Target, the flagellar protein FliJ from Planctomycetota: MAKRFVFRLETLLKIRQQREEWQQRIVAGRLRQIQETRRRIADLEQRMHAGQEAVRDSQRRGRIDLQQAMHYRHWIGHLHKNVLETQSHLGYLEAELVRERAALSEAAKQRKILDKLKERQWQRHLRGEDRREVNEADELATVRFVFDRDTKQELVHT

Starting binder, a nanobody (VHH) of 123 residues: QVQLVETGGGLVQAGGSLRLSCVASGGTSSIVFTGWFRQAPGKERDFVAGIPLYGNSTYYQDSVKGRFTISRDNAKNTVYLQMNSLKPEDTAVYYCKAKARGRGYSPGGYDVWGRGTLVTVSS

The two are predicted to dock like this:
Amino acid sequence: MAKRFVFRLETLLKIRQQREEWQQRIVAGRLRQIQETRRRIADLEQRMHAGQEAVRDSQRRGRIDLQQAMHYRHWIGHLHKNVLETQSHLGYLEAELVRERAALSEAAKQRKILDKLKERQWQRHLRGEDRREVNEADELATVRFVFDRDTKQELVHT
Amino acid sequence: QVQLVETGGGLVQAGGSLRLSCVASGGTSSIVFTGWFRQAPGKERDFVAGIPLYGNSTYYQDSVKGRFTISRDNAKNTVYLQMNSLKPEDTAVYYCKAKARGRGYSPGGYDVWGRGTLVTVSS
């Protein structure tokens, strides 16, 4: 009868997978926020350019109402301030993304350590499948000893 | 066009202080956000503190809040990072980054990085 493969750190692997997935969602949300902010900047700049063109058109046609021109210039100035404020906020969002990507990279490293250990144990299991039962007691004792040592090291350092 | 030069790094004992300076030149009126970042050996670059052009808002990574202060002197085109109560884990190369507006078709602007200044905190 073939032995089942059991990875004794499976619960810890699932915890690290969940942490990595959580960090992935944080990064994805930040990227969407950055993209939305860039679209807002582009819209504000387009509105500002349109207002500047309207003022030039009025000047070229000699249709200058002093009060109307002052209104347009105040409105264009308001848009310019909003562009600067939004660009400043984008700089902050991008700085947060740097930090959030570093956190994702660390979570991925922690998960990959256990993935590689599981893969190595699976390959040992496949090679051990053809051995006769005479080695079974020694294998169980060795696996229990290694598992207890590795589990203590991992849990103590969390 | 914008160029950044960091100064003020060095060796300091734990608990000590340093003040980093980021001096900007070349088209500095276009800068809308300045930030400090750091990269420790074997780690990815990380955000430390930031200061926008508008408002009194400053931003800090949680691990440096209360110890580090970012400020700006517009007359000198300089952004400062005052680092107090320094710890060995603050050891890194510190980089200044600016987001600047381009002329014409640069919505969102462009980023400029300084070359960095080394800060070493001994225990």
């Amino acid at each position: 009868m073939a032995k089942r493969f059991v990875f004794r750190l499976e619960t810890l692997l699932k915890i690290r997978q969940q942490r990595e997935e959580w960090q992935q969602r944080i990064v994805a949300g930040r990227l969407r926020q950055i993209q939305e902010t860039r679209r807002r900047i582009a819209d504000l700049e387009q509105r500002m350019h349109a207002g500047q063109e309207a003022v030039r058109d009025s000047q070229r046609r000699g249709r200058i109402d002093l009060q109307q021109a002052m209104h347009y210039r105040h409105w264009i100035g308001h848009l310019h301030k909003n562009v600067l404020e939004t660009q400043s906020h984008l700089g902050y969002l991008e700085a947060e993304l740097v930090r959030e990507r570093a956190a994702l990279s660390e979570a991925a490293k922690q998960r990959k350590i256990l993935d590689k250990l599981k893969e190595r144990q699976w390959q040992r299991h496949l090679r051990g499948e053809d051995r006769r039962e005479v080695n079974e007691a020694d294998e169980l004792a060795t696996v229990r000893f290694v598992f207890d040592r590795d589990t203590k090291q991992e849990l103590v350092h969390t | 066009q914008v160029q950044l030069v960091e100064t003020g790094g060095g060796l300091v004992q734990a608990g000590g202080s340093l003040r980093l300076s980021c001096v900007a030149s070349g088209g500095t009126s276009s800068i809308v956000f300045t930030g400090w970042f750091r990269q420790a050996p074997g780690k990815e670059r990380d955000f430390v503190a930031g200061i926008p052009l508008y408002g009194n808002s400053t931003y800090y990574q949680d691990s440096v809040k209360g110890r580090f202060t970012i400020s700006r002197d517009n007359a000198k085109n300089t952004v400062y990072l005052q680092m107090n109560s320094l710890k060995p884990e603050d050891t890194a190369v510190y980089y200044c980054k600016a987001k600047a507006r381009g002329r014409g078709y640069s919505p969102g602007g462009y980023d400029v990085w300084g070359r960095g200044t080394l800060v070493t905190v001994s225990s």

The site is helical, running mainly from target H80 to S105, with E45 and H49 on a neighbouring stretch. Nothing here has been measured: all structures and effects on binding are computed. Numbering is sequential along each chain and follows no antibody scheme.

At the start, the binder's CDR1 places V32 against target Q87 and S88, and F33 against target G91 and Y92. In CDR2, Y54 rests on target L84 and E85, and Y59 on target Y92. From CDR3, K99 forms a salt bridge with target E94, R101 meets target Q87, and P107 meets target A42. Framework residues F37, F47 and E44 cover the stretch from target A95 to S105. Each candidate edits the binder and is compared with the parent, the best design so far.

Candidate 1, F33->S + Y54->H + G108->P, is expected to be a much weaker binder. It shrinks the aromatic side chains lying on target G91 and Y92 and on target L84 and E85, and stiffens CDR3 where it grazes target I41, Q87 and L90. The variant cannot be placed reliably on the target, so its contacts are unknown and no single edit can be blamed.

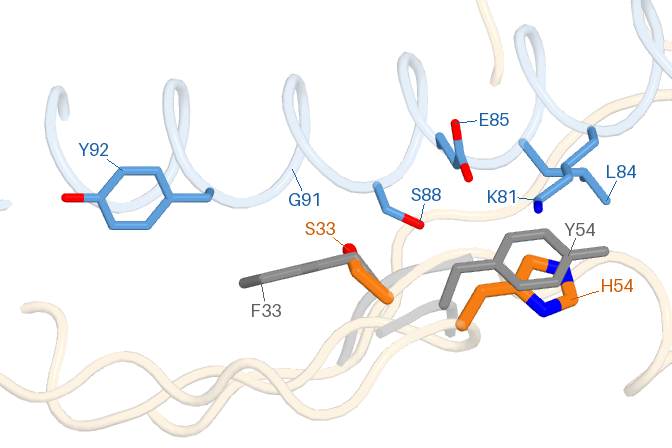
Y54->H and F33->S laid onto the parent's pose near target L84, E85, G91 and Y92, with old side chains gray, new ones orange and target residues blue. The close-ups each come from a single predicted structure, whose polar contacts are dashed; some don't hold up in repeat predictions, and the text doesn't count them.

For candidate 2, L53->W + K99->P + G108->P, predicted affinity is far lower. Proline cannot reproduce K99's salt bridge to target E94 or its reach across target L90 and G91. Tryptophan also adds bulk in CDR2, where L53 only brushes target L84 and S88. Either could matter, as could the proline at 108, but no dependable pose emerges to separate them.

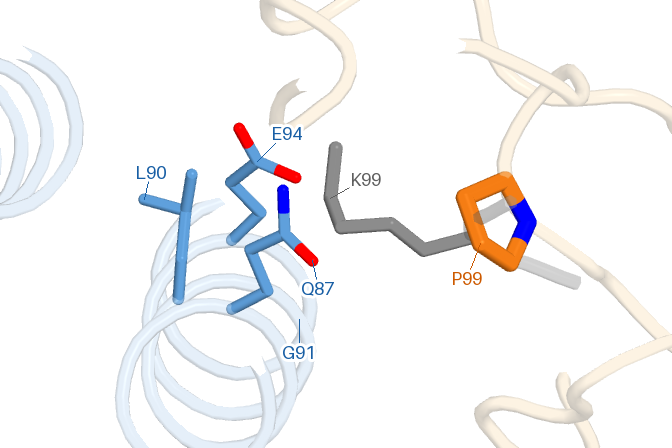
K99->P laid onto the parent's pose, with target Q87, L90, G91 and E94.

Candidate 3, P52->N + L53->V + Y105->L, is expected to enhance affinity. V53 now sits against target S88 and makes a backbone hydrogen bond to it, while framework F47 gains contact with target Y92. N52 touches target S88 as lightly as the proline did, and CDR3 position 105 has no lasting contact before or after. A shorter side chain beside a less constrained backbone may let CDR2 settle closer, though the edits are not tested separately. All three carry forward into the new parent.

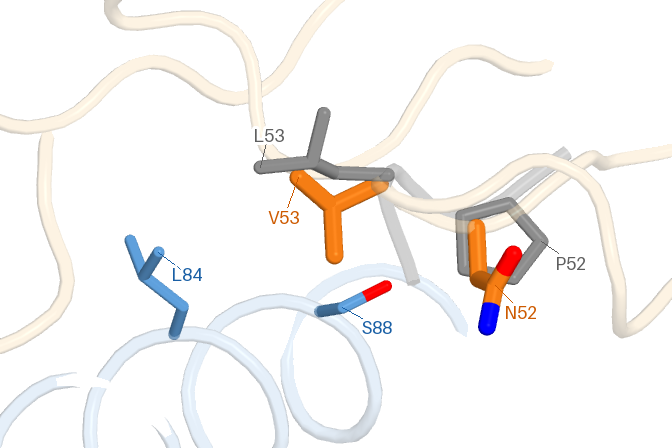
L53->V and P52->N beside target L84 and S88.

The predicted effect of candidate 4, Y54->S + K99->L + D111->S, is strongly negative. In CDR3, D111 lies near the like-charged target E94, so a neutral serine could ease repulsion. However, leucine removes K99's salt bridge to that same glutamate, and S54 lacks the ring that rests on target E85. The pose becomes uncertain, and any benefit at 111 is hidden.

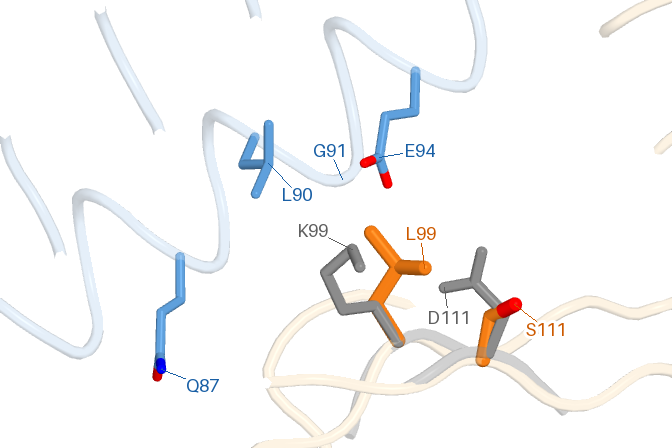
K99->L and D111->S laid onto the parent's pose near target Q87, L90, G91 and E94.

Candidate 5 makes the single edit G108->R and is expected to reduce affinity sharply. The parent's glycine just skims target R38 and L90. No trustworthy pose is found for the arginine, which may be too large for the space and would bring a positive charge toward target R38.

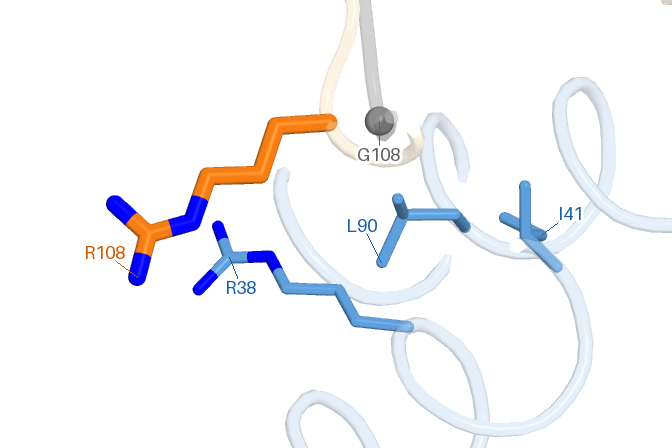
G108->R with target R38, I41 and L90.

With G108->P alone, candidate 6, predicted affinity is again far lower and the placement unresolved. Proline is uncharged, so repulsion from target R38 cannot explain both results. More likely, the loop needs glycine's small size or backbone freedom as it passes target L90. This edit may also have contributed in candidates 1 and 2.

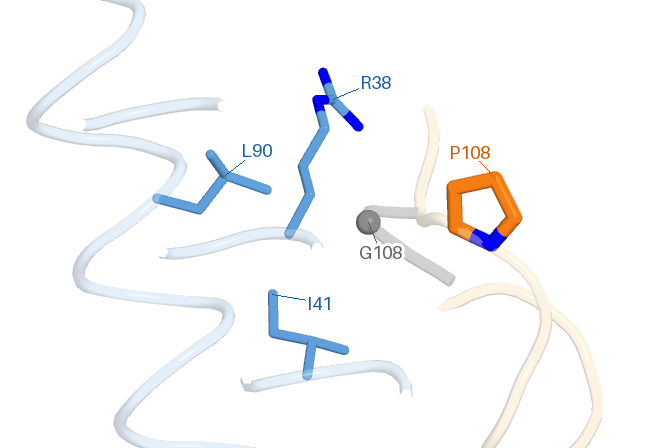
G108->P laid onto the parent's pose beside target R38, I41 and L90.

Candidate 7, Y59->D, is expected to be a far weaker binder. Y59 lies against target Y92, a contact between aromatic side chains. The variant has no clear binding mode, plausibly because a short, charged aspartate cannot cover that ring and would sit near the acidic target E96.

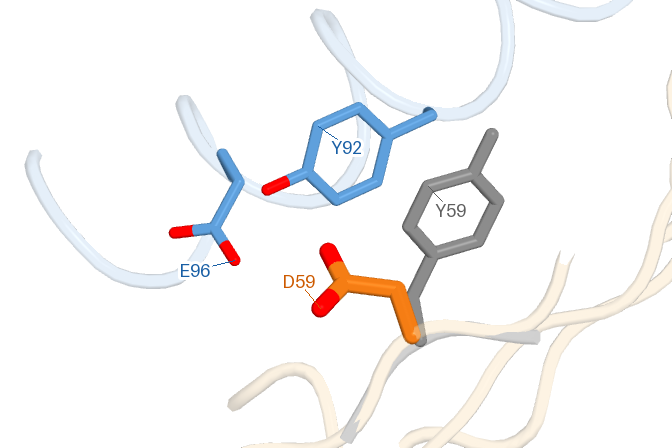
Y59->D laid onto the parent's pose, with target Y92 and E96.

Candidate 8 combines K99->R + R101->T + P107->K, and the predicted effect is heavily negative. Arginine keeps the charge that pairs with target E94, but has a longer, broader shape. Threonine lacks R101's reach over target L84 and Q87, and lysine replaces a compact proline against target A42. Without a reliable pose, whether arginine alone would suit position 99 stays open.

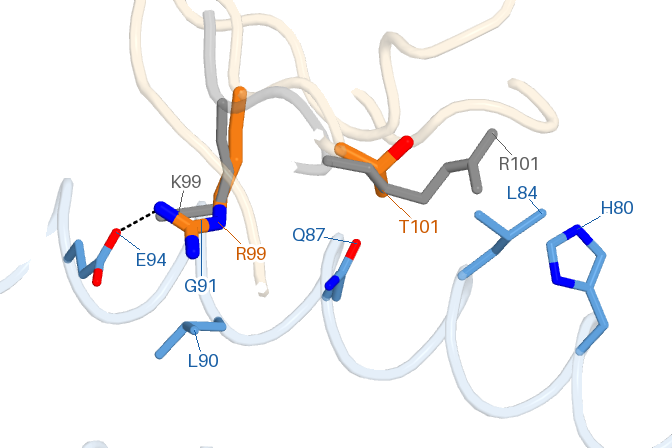
K99->R and R101->T among target H80, L84, Q87, L90, G91 and E94.

F33->Y, candidate 9, is expected to reduce affinity greatly. In the parent, F33 covers target G91, Y92 and A95, where the glycine and alanine leave a shallow hollow in the helix surface. Tyrosine adds only a hydroxyl, yet the pose is no longer well defined. The fit may be too snug and nonpolar to accept that group.

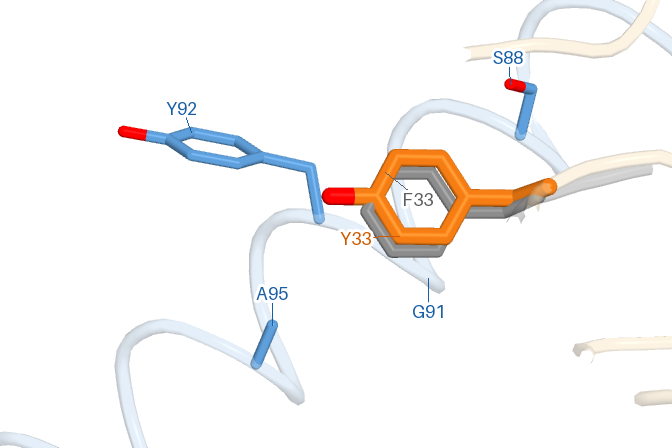
F33->Y laid onto the parent's pose against target S88, G91, Y92 and A95.

Predicted affinity drops a long way for candidate 10, F33->L + Y59->H + K97->R. Leucine stays hydrophobic but loses the flat face over target G91, Y92 and A95, and histidine offers target Y92 a smaller, more polar ring. K97, at the base of CDR3, has only marginal contact with target E94. The new contacts cannot be established, and the loss belongs to the set as a whole.

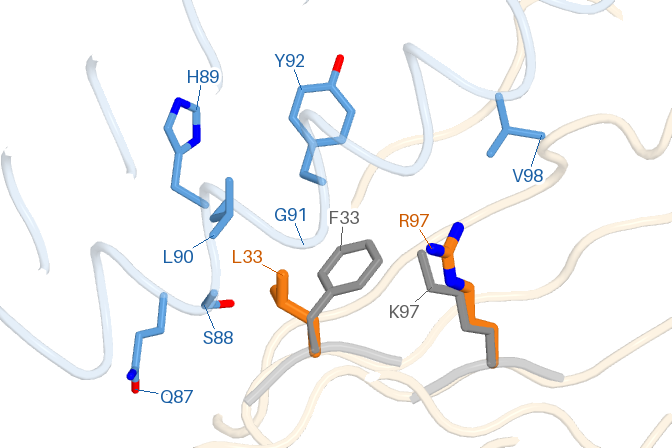
F33->L and K97->R laid onto the parent's pose, with target Q87 through Y92 and V98.

Candidate 11, K99->Q, is expected to be a much weaker binder. Glutamine is polar and fairly long, but cannot form a salt bridge with target E94. It also removes a positive charge near target R38, which does not appear to compensate, and the docking becomes unreliable. This suggests that lysine's charge and its fit along target L90 and G91 both count.

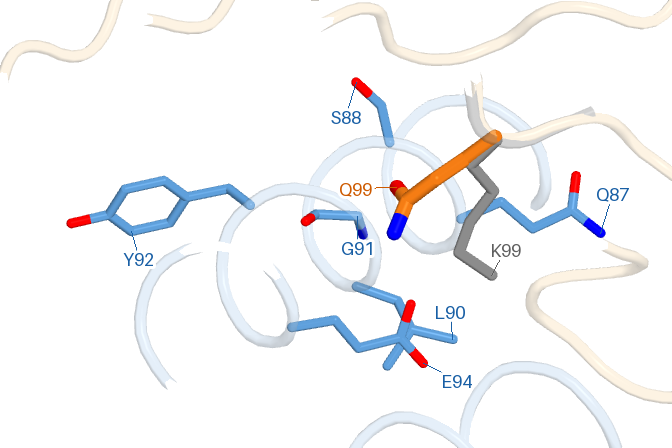
K99->Q laid onto the parent's pose near target Q87, L90, G91 and E94.

For candidate 12, F33->T, the predicted effect is steeply negative. A small, branched, polar side chain would leave much of target G91, Y92 and A95 uncovered, and no convincing pose results. Together with F33->Y, this points to a need for phenylalanine's particular size and nonpolar face.

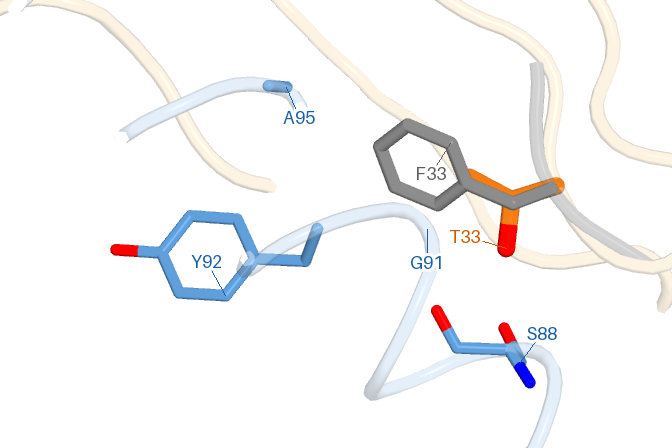
F33->T laid onto the parent's pose, with target S88, G91, Y92 and A95.

Candidate 13, F33->L + Y54->D + P107->A, is expected to reduce affinity substantially. Besides removing the ring at 33, it swaps the tyrosine on target E85 for a like charge and trims the proline touching target A42. Each is a plausible cost, but with the placement in doubt their shares are unknown.

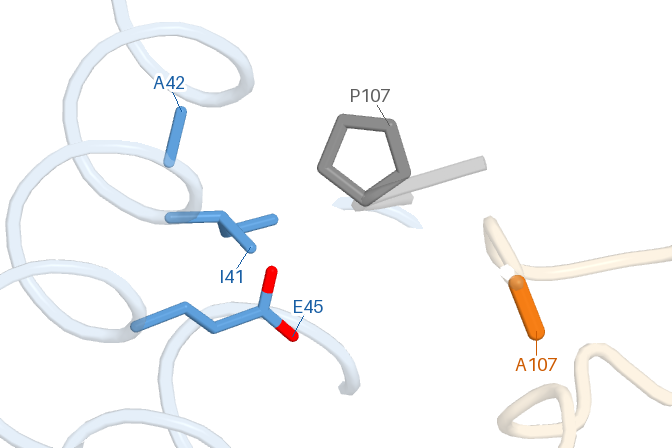
P107->A laid onto the parent's pose beside target I41, A42 and E45.

Candidate 14 carries Y54->G + A100->G + P107->I, and its predicted affinity is much lower. It strips away the side chain on target E85 and puts a bulkier residue by target A42. A100 has no persistent contact, though a glycine there could loosen CDR3, as could losing the proline. No firm pose is available to test these explanations.

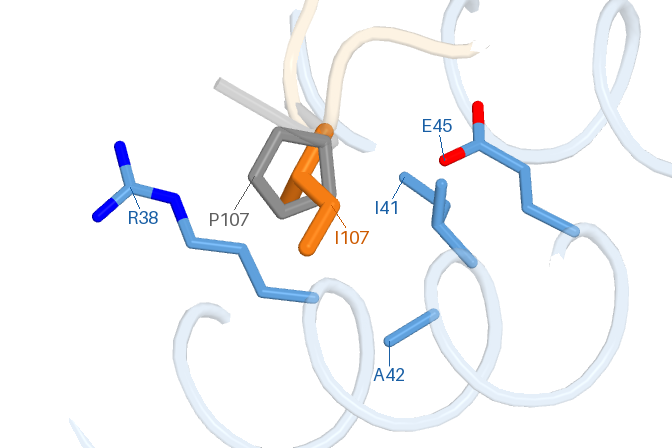
P107->I with target R38, I41, A42 and E45.

Candidate 15, G109->T, is expected to be a much stronger binder. The glycine makes no lasting contact, whereas threonine rests against target Q87, and binder R101 gains a hydrogen bond to the same glutamine. The small branched side chain probably fills a gap and steadies CDR3, helping to position R101. The edit carries forward into the new parent.

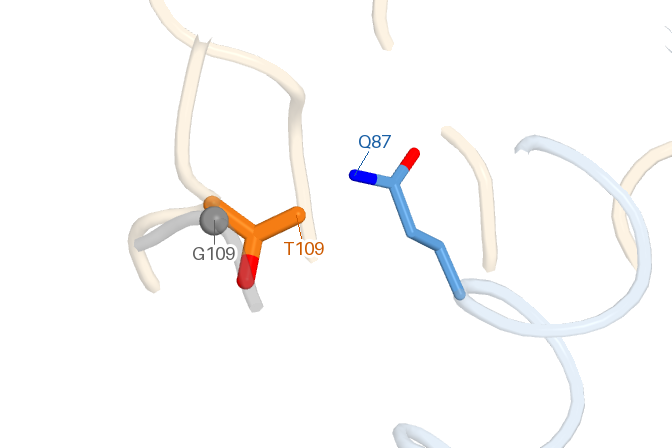
G109->T next to target Q87.

The predicted effect of candidate 16, F33->Y + N52->Q + R101->L, is strongly negative. Leucine might still touch target L84, but its side chain cannot keep R101's hydrogen bond to target Q87. Glutamine lengthens a residue that only grazes target S88. The pose is undetermined, and since F33->Y alone had a large predicted cost in candidate 9, little can be concluded about the other edits.

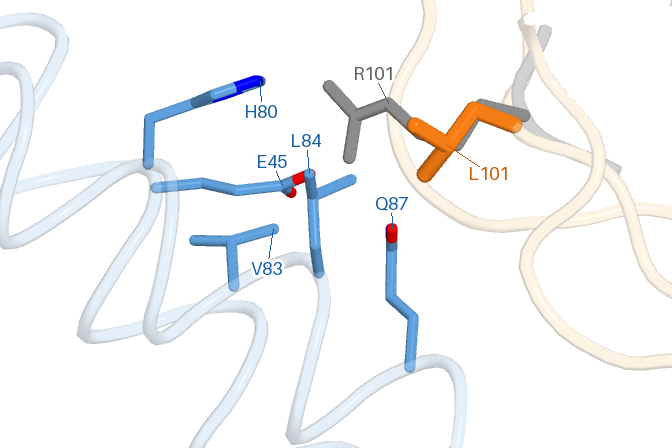
R101->L laid onto the parent's pose among target E45, H80, V83, L84 and Q87.

Candidate 17, N52->D + Y54->R + Y59->F, is expected to be a far weaker binder. Arginine could in principle pair with target E85, but it gives up the ring resting there and has target K81 nearby. Aspartate adds charge beside target S88, and phenylalanine keeps a ring for target Y92 while dropping the hydroxyl. The variant finds no secure placement, and the parent's contacts do not reveal which edit is responsible.

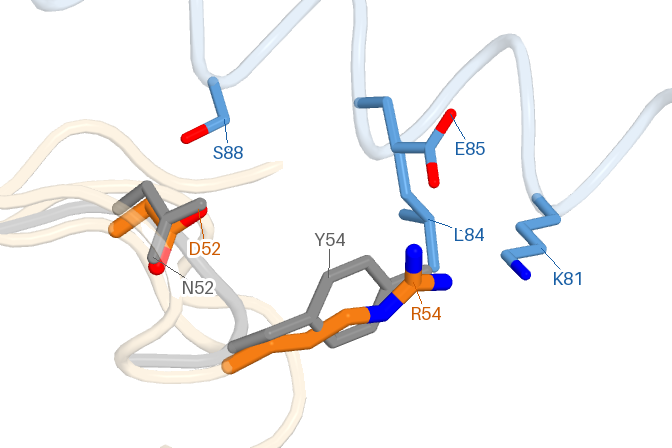
Y54->R and N52->D laid onto the parent's pose, with target K81, L84, E85 and S88.

The best design overall is candidate 15, carrying P52->N + L53->V + Y105->L + G109->T: QVQLVETGGGLVQAGGSLRLSCVASGGTSSIVFTGWFRQAPGKERDFVAGINVYGNSTYYQDSVKGRFTISRDNAKNTVYLQMNSLKPEDTAVYYCKAKARGRGLSPGTYDVWGRGTLVTVSS

Its interface is modelled with confidence, and its predicted affinity is far higher than that of the starting binder.

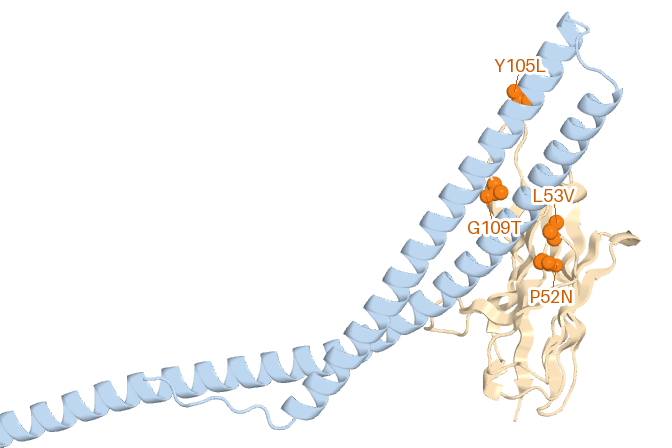
The whole final complex, with the target pale blue, the binder pale orange and side chains that differ from the start as orange spheres.

The predictions favor a binder that follows the target helix from L84 to A102. Around target G91, Y92 and A95 they favor an aromatic cover, with phenylalanine at binder position 33 and tyrosine at 59, joined by framework F37 and F47. Target E94 is best met by binder K99. At target Q87, the favored pairing is binder R101 for the hydrogen bond and a small branched T109 for packing, while target S88 takes backbone hydrogen bonds from binder V32 and V53.

The predictions argue against adding a hydroxyl to F33 or shrinking it, neutralizing K99, making position 59 acidic, and putting bulk or proline in place of G108. Keeping binder Y54 on target E85 is the cautious choice, although it is only ever edited alongside other residues, as are R101 and P107. The predicted gains come from positions that start with little or no contact, with the main contacting side chains left in place.